Antibody variants against ribosome-binding factor A

The starting design is an antibody Fv that sits across a helix and neighbouring strands of bacterial ribosome-binding factor A. All structures and binding outcomes here are computed, not measured.

Target: MSKRPKMLASVVREVIAPVLRECPRACGVVAITEVEVSSDFSYATVYVSSLHELDLAMAFLEERLPQLKRALGQIRRRRIPELRFRKDPRAERGARLDALLG

Starting design: VH: QITLKESGPTLVKPTQTLTLTCTVSGFDLTYNRVHWIRQPPGKALEWLGVIYYSGGTDYNAAFMSRLTITKDNSKNQVVLTMNNMDPVDTATYYCARSEVTENPMDYWGQGTLVTVSS VL: DIQMTQSPSSLSASVGDRVTITCKASQDIIRDVAWYQQKPGKAPKLLIYDAYVRQTGVPDRFSGSGYGTDFTFTISSLQPEDIATYFCQQGISRSPTFGQGTKLEIK

Predicted complex (target, then binder):
């Protein structure tokens, strides 16, 4: 298996982790559930979940994209992927199930 | 219930400026993006641009010199302005939403046909 | 720009047939593809996103698959109301692009 996309995914995760702690308190725990990197390293998709207010967490992370790109660029000279945040579809299903049980 | 509705002129002369308004209901522009897409008769969909909750925009490079997208959150309106219309710009124009950071356009307006002719 | 190439451009099939439409991206888009149905005179309707996730309210005869550059959309048993044009869309870049469409007709 190619280890280069897995290595970049790990670097992306480490760059993002500090910024997750800055998310609004209303979101509760905000976590990265998966990072997928395209084979040419052009794109990295970061899947996110939160206990509450996932839309708010997503908006916060989108606003921090320039900061995150700069931090990633300081670690890697070439092949800096475009970062993209997406909701974890499992997190949405879990939230829907909880609403039905409540 | 989420709705979007395009309104504006249906006939425009060459060189004139087109202004279309998308009126939205049932969702908050704070956590949603609004896109503009057009479809020339019998042809493929063509993405024009998007306005983010922050008011920032991205445009299709082919149109960015003559496109402006703005919004008025208090009126639930997103406005497309396209300068220097040409007969090749004849198309049905749609507005559509996507959630913040999501790219699928899950709700679309009914569209409005804009004809550009002298 | 990332180009999305659909095939076939048109397709004729019978009620009950399995229908398959493909879409090829000009570069790796991971799984960031959506599929839309457009009936004559109507706006597009989202059916599938993230390559395989069905939008709420979409019948389970519609499905999608793929990863990277090659994506497939399937109707498992064609119904008369499925007459439409189908489009794929990449959403990985800041400038989304659509496939040229596949016009589906019933024999």
């Amino acid at each position: 298996m190619s280890k280069r996309p897995k290595m970049l995914a790990s670097v992306v995760r480490e760059v993002i982790a500090p910024v997750l702690r800055e998310c609004p308190r209303a979101c509760g725990v905000v976590a990265i559930t998966e990072v997928e990197v395209s084979s040419d390293f052009s794109y990295a998709t970061v899947y996110v979940s939160s206990l509450h207010e996932l839309d708010l967490a997503m908006a916060f992370l989108e606003e921090r994209l320039p900061q995150l790109k700069r931090a990633l660029g300081q670690i890697r000279r070439r092949r800096i992927p475009e970062l993209r945040f997406r909701k974890d579809p499992r997190a949405e299903r879990g939230a829907r199930l909880d609403a039905l049980l409540g | 219930q989420i709705t979007l509705k395009e309104s504006g002129p249906t006939l425009v002369k060459p060189t004139q400026t087109l202004t279309l308004t998308c009126t939205v209901s049932g969702f908050d522009l704070t956590y949603n993006r609004v896109h503009w897409i057009r479809q020339p008769p019998g042809k493929a969909l063509e993405w024009l641009g998007v306005i983010y909750y922050s008011g920032g925009t991205d445009y299709n490079a082919a149109f960015m010199s003559r496109l402006t997208i703005t919004k008025d959150n208090s009126k639930n309106q997103v406005v497309l302005t396209m300068n220097n219309m040409d007969p090749v710009d004849t198309a049905t124009y749609y507005c559509a939403r996507s959630e913040v950071t999501e790219n699928p356009m899950d709700y679309w307006g009914q569209g409005t046909l804009v004809t550009v002719s002298s | 720009d990332i180009q999305m190439t659909q095939s076939p451009s048109s397709l004729s099939a019978s009620v009950g047939d399995r229908v398959t439409i493909t879409c090829k991206a000009s570069q790796d888009i991971i799984r960031d593809v959506a599929w839309y149905q457009q009936k004559p005179g109507k706006a597009p309707k989202l059916l599938i996103y993230d390559a395989y996730v069905r939008q709420t309210g979409v019948p389970d005869r519609f499905s999608g698959s793929g990863y990277g550059t090659d994506f497939t959309f399937t109707i498992s048993s064609l119904q008369p109301e499925d007459i439409a044009t189908y489009f794929c869309q990449q959403g990985i870049s800041r400038s989304p692009t659509f496939g040229q469409g596949t016009k589906l007709e019933i024999k």

Numbering runs sequentially along each chain, and binder residues are marked heavy or light. Heavy Tyr31, Arg33, Tyr53 and Val100 face the target helix that carries Asp55 to Glu63, while heavy CDR3 also reaches target Phe85 to Lys87. The light chain covers the strands bearing target Glu36, Tyr43, Tyr47 and Arg84. Each variant is compared with the parent, meaning the best design so far.

1. Is the heavy Y53F variant a poorer binder of the target than the parent? Prediction: No, an equivalent binder. In heavy CDR2, Tyr53 rests against target Ala59 and Glu63, and phenylalanine rests against target Ala59 and Glu62. The ring stays on the helix either way, which suggests that the hydroxyl adds little. The parent is unchanged.

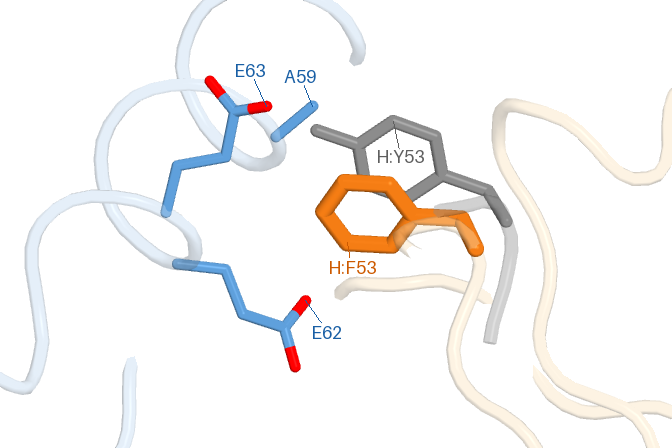
Heavy Y53F is shown with target Ala59, Glu62 and Glu63, with the old side chain gray, the new one orange and target residues blue. Dashes in these pictures mark polar contacts in a single prediction; the text follows the consensus of the predictions, so the two can differ.

2. Is the variant with heavy Y31L and Y53F worth synthesizing if the goal is tighter binding? Prediction: Yes, likely worth it. In heavy CDR1, Tyr31 lies against target Asp55, Leu56 and Ala59, whereas the smaller leucine only grazes Asp55 and Ala59. Heavy Phe53 now spans target Ala59, Glu62 and Glu63. Since Y53F alone is neutral, the gain seems to need Y31L, by itself or in combination. Less contact is no obvious benefit, but removing a bulky ring may let the neighbouring loop settle. Both mutations are carried forward.

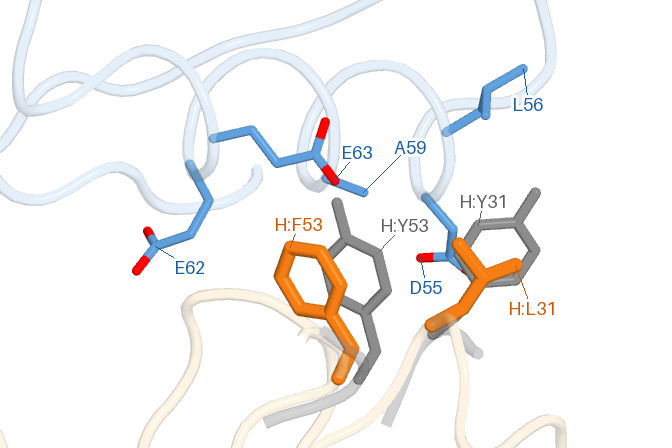
Heavy Y31L and Y53F are shown with target Asp55, Leu56, Ala59, Glu62 and Glu63.

3. What is the verdict on light I92L: a help, a hindrance, or neither for binding the target? Prediction: A major hindrance. In light CDR3, Ile92 nestles against target Tyr43 and Arg84, and its backbone hydrogen-bonds to that arginine. With leucine, the complex cannot be modelled reliably. The two side chains are equal in size but branch at different carbons, so shape probably matters here. The parent stays.

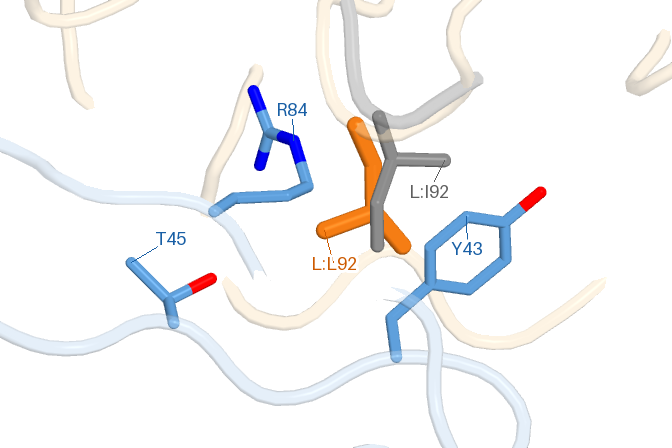
Light I92L is shown with target Tyr43, Thr45 and Arg84.

4. Would light I92W make the binder better? Prediction: Probably not; it looks far worse. Tryptophan could in principle stack with target Tyr43 or Arg84, both touched by the isoleucine, but no dependable binding arrangement emerges. Its large, rigid ring may fit poorly at a site that already rejects the subtler change to leucine. Light Ile92 is retained.

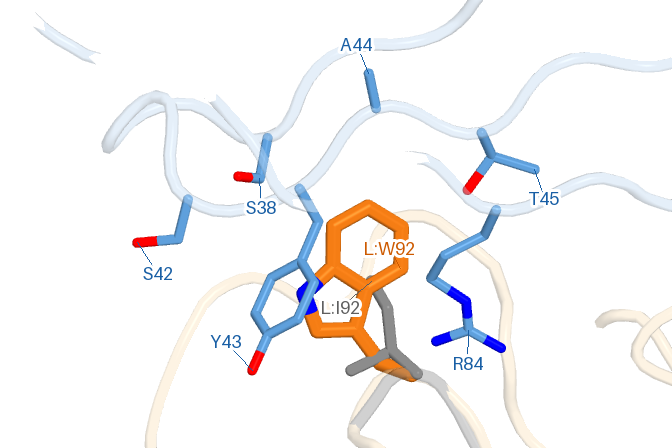
Light I92W, laid onto the parent's pose, is shown with target Ser38, Ser42, Tyr43, Ala44, Thr45 and Arg84.

5. Does light I30Y make this a weaker binder of the target? Prediction: Yes, much weaker. In light CDR1, Ile30 lies along target Glu36, Val37 and Ser38, where a strand runs into a loop. The variant's placement is too uncertain for its contacts to be read. A plausible inference is that a long aromatic side chain cannot fit where a compact aliphatic one does. The mutation is dropped.

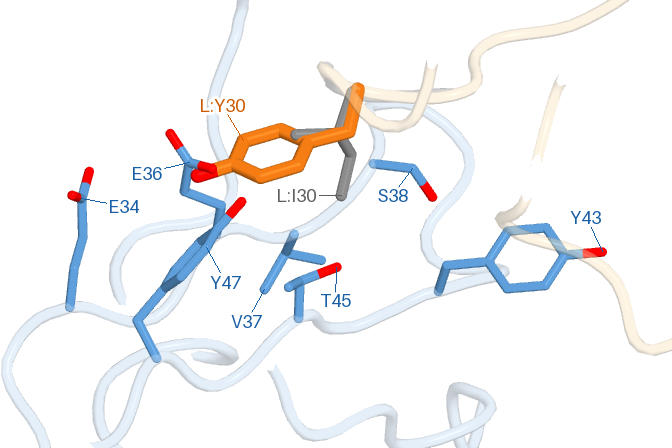
Light I30Y, laid onto the parent's pose, is shown with target Glu34, Glu36, Val37, Ser38, Tyr43, Thr45 and Tyr47.

6. Is the variant with heavy V100I and light I92A a poorer binder than the parent? Prediction: Yes, a far poorer binder. Heavy Val100, which touches target Met58 and Ala59, grows by one carbon, while light Ile92 loses most of the side chain that meets target Tyr43 and Arg84. The model finds no convincing way to seat the variant. The other replacements of light Ile92 make alanine a suspect, but neither mutation is tested alone. Neither is kept.

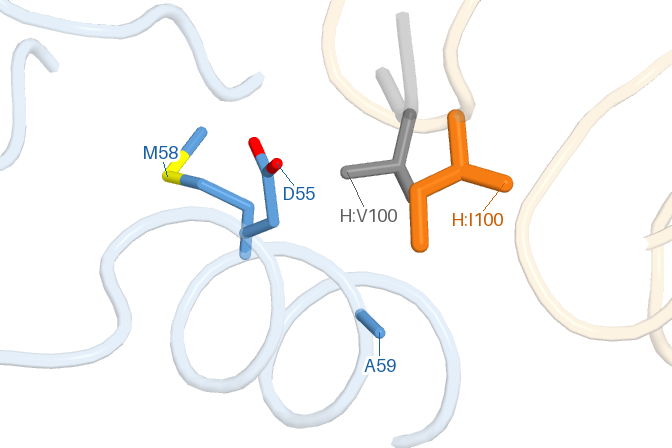
Heavy V100I is shown with target Asp55, Met58 and Ala59.

7. Is the variant with heavy T101Q and N103D worth synthesizing for tighter binding? Prediction: No, it probably binds worse. In heavy CDR3, Thr101 contacts target Met58, Glu62 and Phe85 and hydrogen-bonds to the backbone of that phenylalanine. The longer glutamine keeps the neighbours but loses the bond, and light Ile92 loses its packing against target Arg84. Heavy residue 103 only brushes target Arg86 as either asparagine or aspartate, so the added charge yields no salt bridge. The missing hydrogen bond is a plausible cause, though the two mutations cannot be separated. The parent stands.

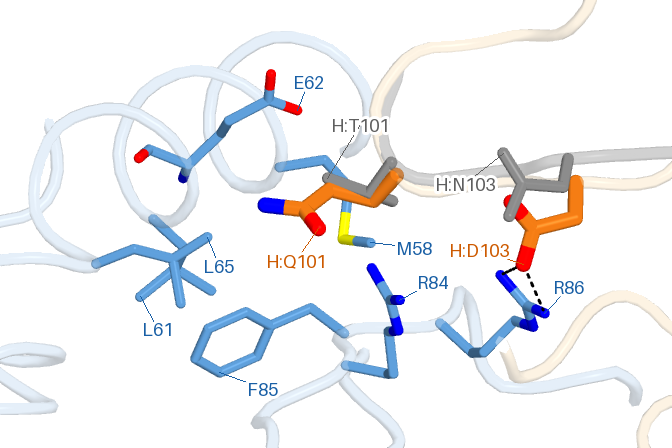
Heavy T101Q and N103D are shown with target Met58, Leu61, Glu62, Leu65, Arg84, Phe85 and Arg86.

8. Would heavy V100Y make the binder better? Prediction: Probably not; it looks worse. Valine in this CDR3 position sits against target Met58 and Ala59, and tyrosine keeps both while reaching target Glu62. The contacts alone do not explain the decline, though the larger ring may strain the loop against the helix. Valine remains.

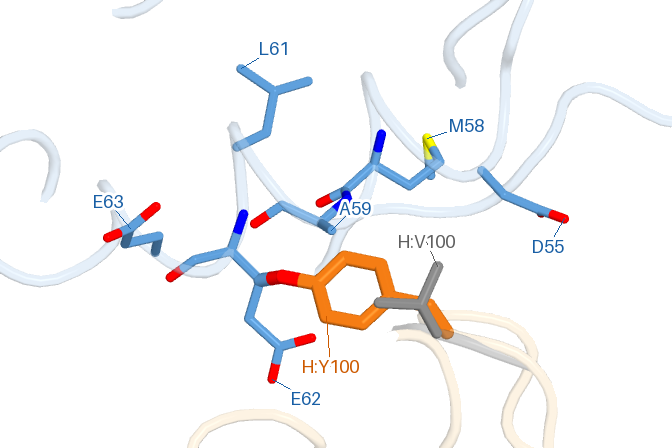
Heavy V100Y is shown with target Asp55, Met58, Ala59, Leu61, Glu62 and Glu63.

9. Is heavy P104T a help, a hindrance, or neither for binding? Prediction: A help. Heavy Pro104, in CDR3, has no lasting contact with the target, and threonine only skims target Arg86. Elsewhere, light Ile2 and Ile30 both come to rest against target Tyr43. Proline restricts the backbone, so replacing it may let the loop and the adjoining light chain sit more favorably. This variant becomes the parent.

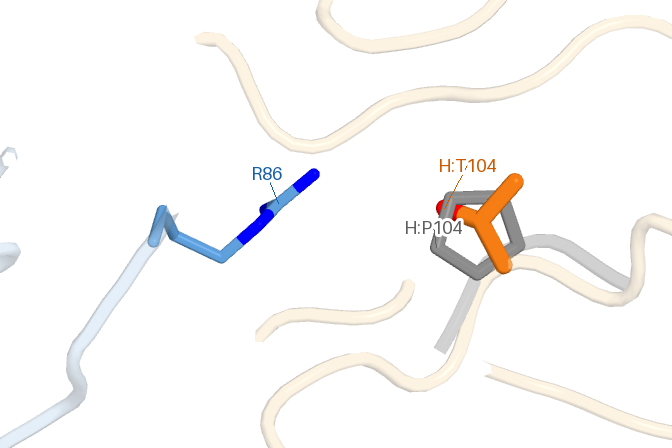
Heavy P104T is shown with target Arg86.

10. Does light R54Q make this a weaker binder? Prediction: No, binding is about unchanged. In light CDR2, Arg54 lies near another positive charge, target Arg96. Glutamine removes that pairing and makes glancing contact with target Arg93, but light Arg94 now approaches target Lys69. One repulsion may offset the other, or both may be too peripheral to matter. The mutation is not carried forward.

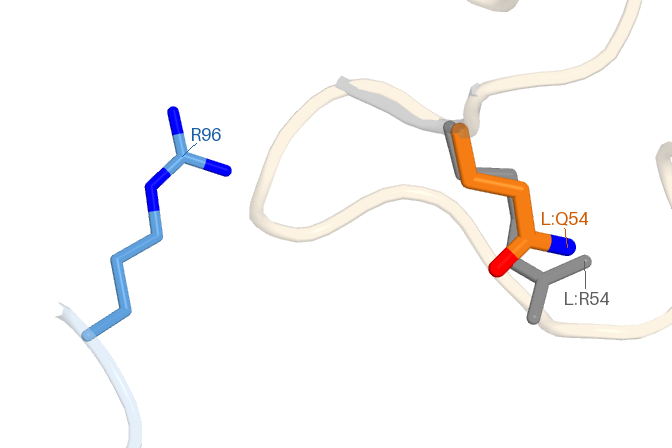
Light R54Q is shown with target Arg96.

11. Is the light G91Y variant a poorer binder than the parent? Prediction: Yes, a much poorer one. Light Gly91, in CDR3, is just within reach of target Arg84. Tyrosine presses against target Arg86 instead, the binder shifts on the target, and light Ile2 parts from target Tyr43. Glycine has no side chain, and making room for a ring probably disturbs the wider interface. Glycine stays.

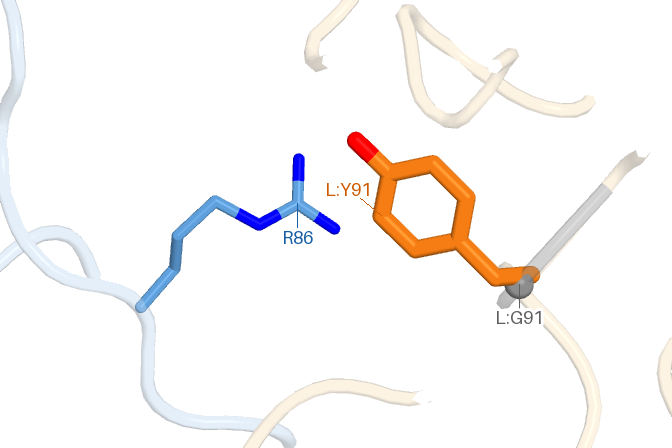
Light G91Y is shown with target Arg86.

12. Is the heavy Y52K variant worth synthesizing for tighter binding? Prediction: Yes, likely worth it. Neither residue at this CDR2 position touches the target consistently, so the effect appears indirect. Heavy Thr101 gains a backbone hydrogen bond to target Arg84, light Arg31 a salt bridge to target Glu34, and light Asp50 a hydrogen bond to target Tyr47. These may outweigh the packing lost between heavy Thr101 and target Phe85 and between light Ile92 and target Arg84. How lysine brings this about is unclear. The mutation joins the parent.

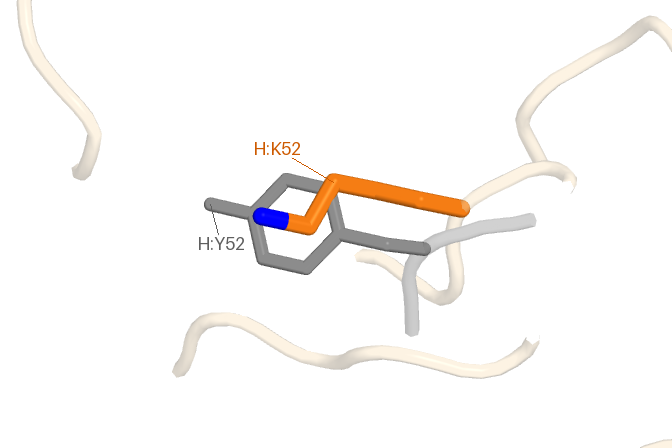
Heavy Y52K is shown with no target residue close enough to be drawn.

13. What is the verdict on light I30L: a help, a hindrance, or neither? Prediction: Neither, really. Leucine keeps the isoleucine's contacts with target Glu36 and Ser38 but not Val37, and the backbone hydrogen bond from light Ile92 to target Arg84 disappears. Set beside light I30Y, this suggests that the site tolerates different branching if the side chain stays aliphatic and similar in size. The parent keeps isoleucine.

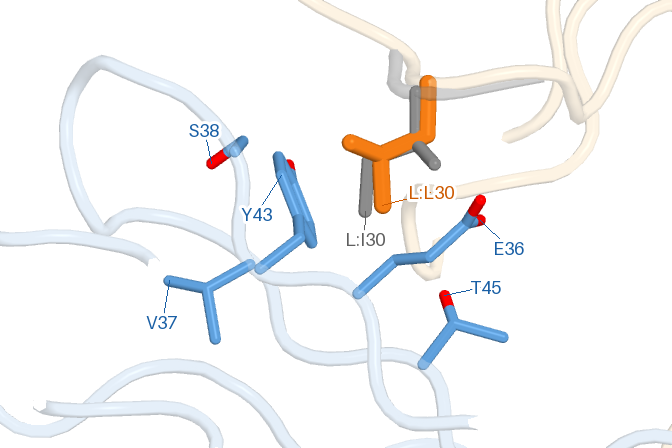
Light I30L is shown with target Glu36, Val37, Ser38, Tyr43 and Thr45.

14. Would light R31Q make the binder better? Prediction: Probably not; it looks worse. In light CDR1, Arg31 forms salt bridges with target Glu34 and Glu36, and both leans on and hydrogen-bonds to target Tyr47. The shorter, neutral glutamine scarcely reaches that tyrosine, which also loses its bond to light Asp50. These losses apparently outweigh any relief from removing a positive charge near target Arg90. Arginine is kept.

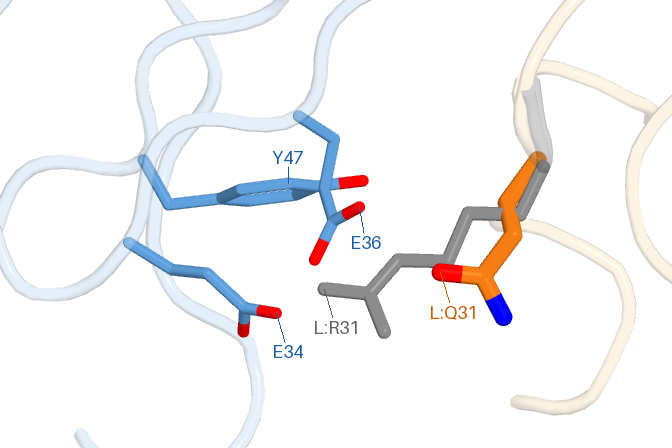
Light R31Q is shown with target Glu34, Glu36 and Tyr47.

15. Does heavy E99G make this a weaker binder? Prediction: Yes, far weaker. Heavy Glu99, in CDR3, lies along target Lys87 and forms a salt bridge with it, despite the nearby negative charge of target Asp55. Glycine offers that lysine only a backbone hydrogen bond. Heavy Val100 lets go of target Met58 and Ala59, and heavy Phe53 of target Glu63. New contacts, from heavy Thr101 to target Arg86 and a salt bridge from heavy Glu102 to target Arg84, do not compensate. The lost charge pair and a more flexible loop may both contribute. The parent is retained.

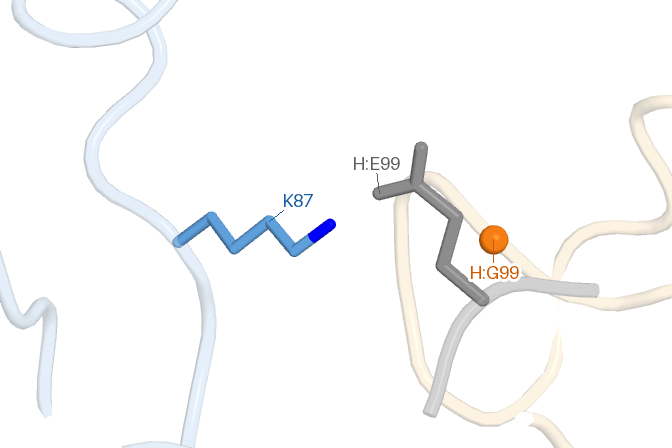
Heavy E99G is shown with target Lys87.

The best design overall is variant 12, which carries heavy Y31L, Y52K, Y53F and P104T. It is predicted to bind far better than the starting design, and its interface is modelled with confidence.

Final design: VH: QITLKESGPTLVKPTQTLTLTCTVSGFDLTLNRVHWIRQPPGKALEWLGVIKFSGGTDYNAAFMSRLTITKDNSKNQVVLTMNNMDPVDTATYYCARSEVTENTMDYWGQGTLVTVSS VL: DIQMTQSPSSLSASVGDRVTITCKASQDIIRDVAWYQQKPGKAPKLLIYDAYVRQTGVPDRFSGSGYGTDFTFTISSLQPEDIATYFCQQGISRSPTFGQGTKLEIK

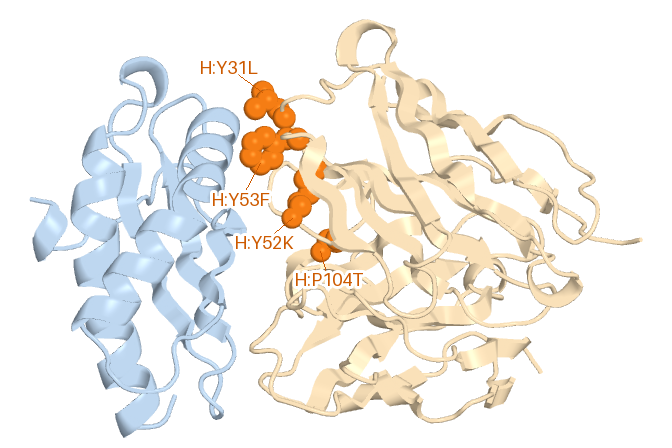
The final complex is shown with the target pale blue, the binder pale orange and the side chains that differ from the start as orange spheres.

Against this target, the predictions favor matched charges: heavy Glu99 opposite target Lys87, and light Arg31 opposite target Glu34 and Glu36. The model also places heavy Glu102 and light Asp32 and Asp50 around target Arg86, and heavy Arg33 at target Glu62, though no variant tests these.

For shape, they favor isoleucine at light 92, isoleucine or leucine at light 30, and glycine at light 91. Along the target helix they favor a compact valine at heavy 100, accept either ring tried at heavy 53, and tentatively prefer a hydrogen-bonding threonine at heavy 101. They argue against large aromatics at light 30, 91 and 92 or heavy 100, and against removing the tested salt bridges. The predicted gains come with leucine at heavy 31, lysine at heavy 52 and threonine at heavy 104, residues that hardly touch the target but may help the rest of the binder fit.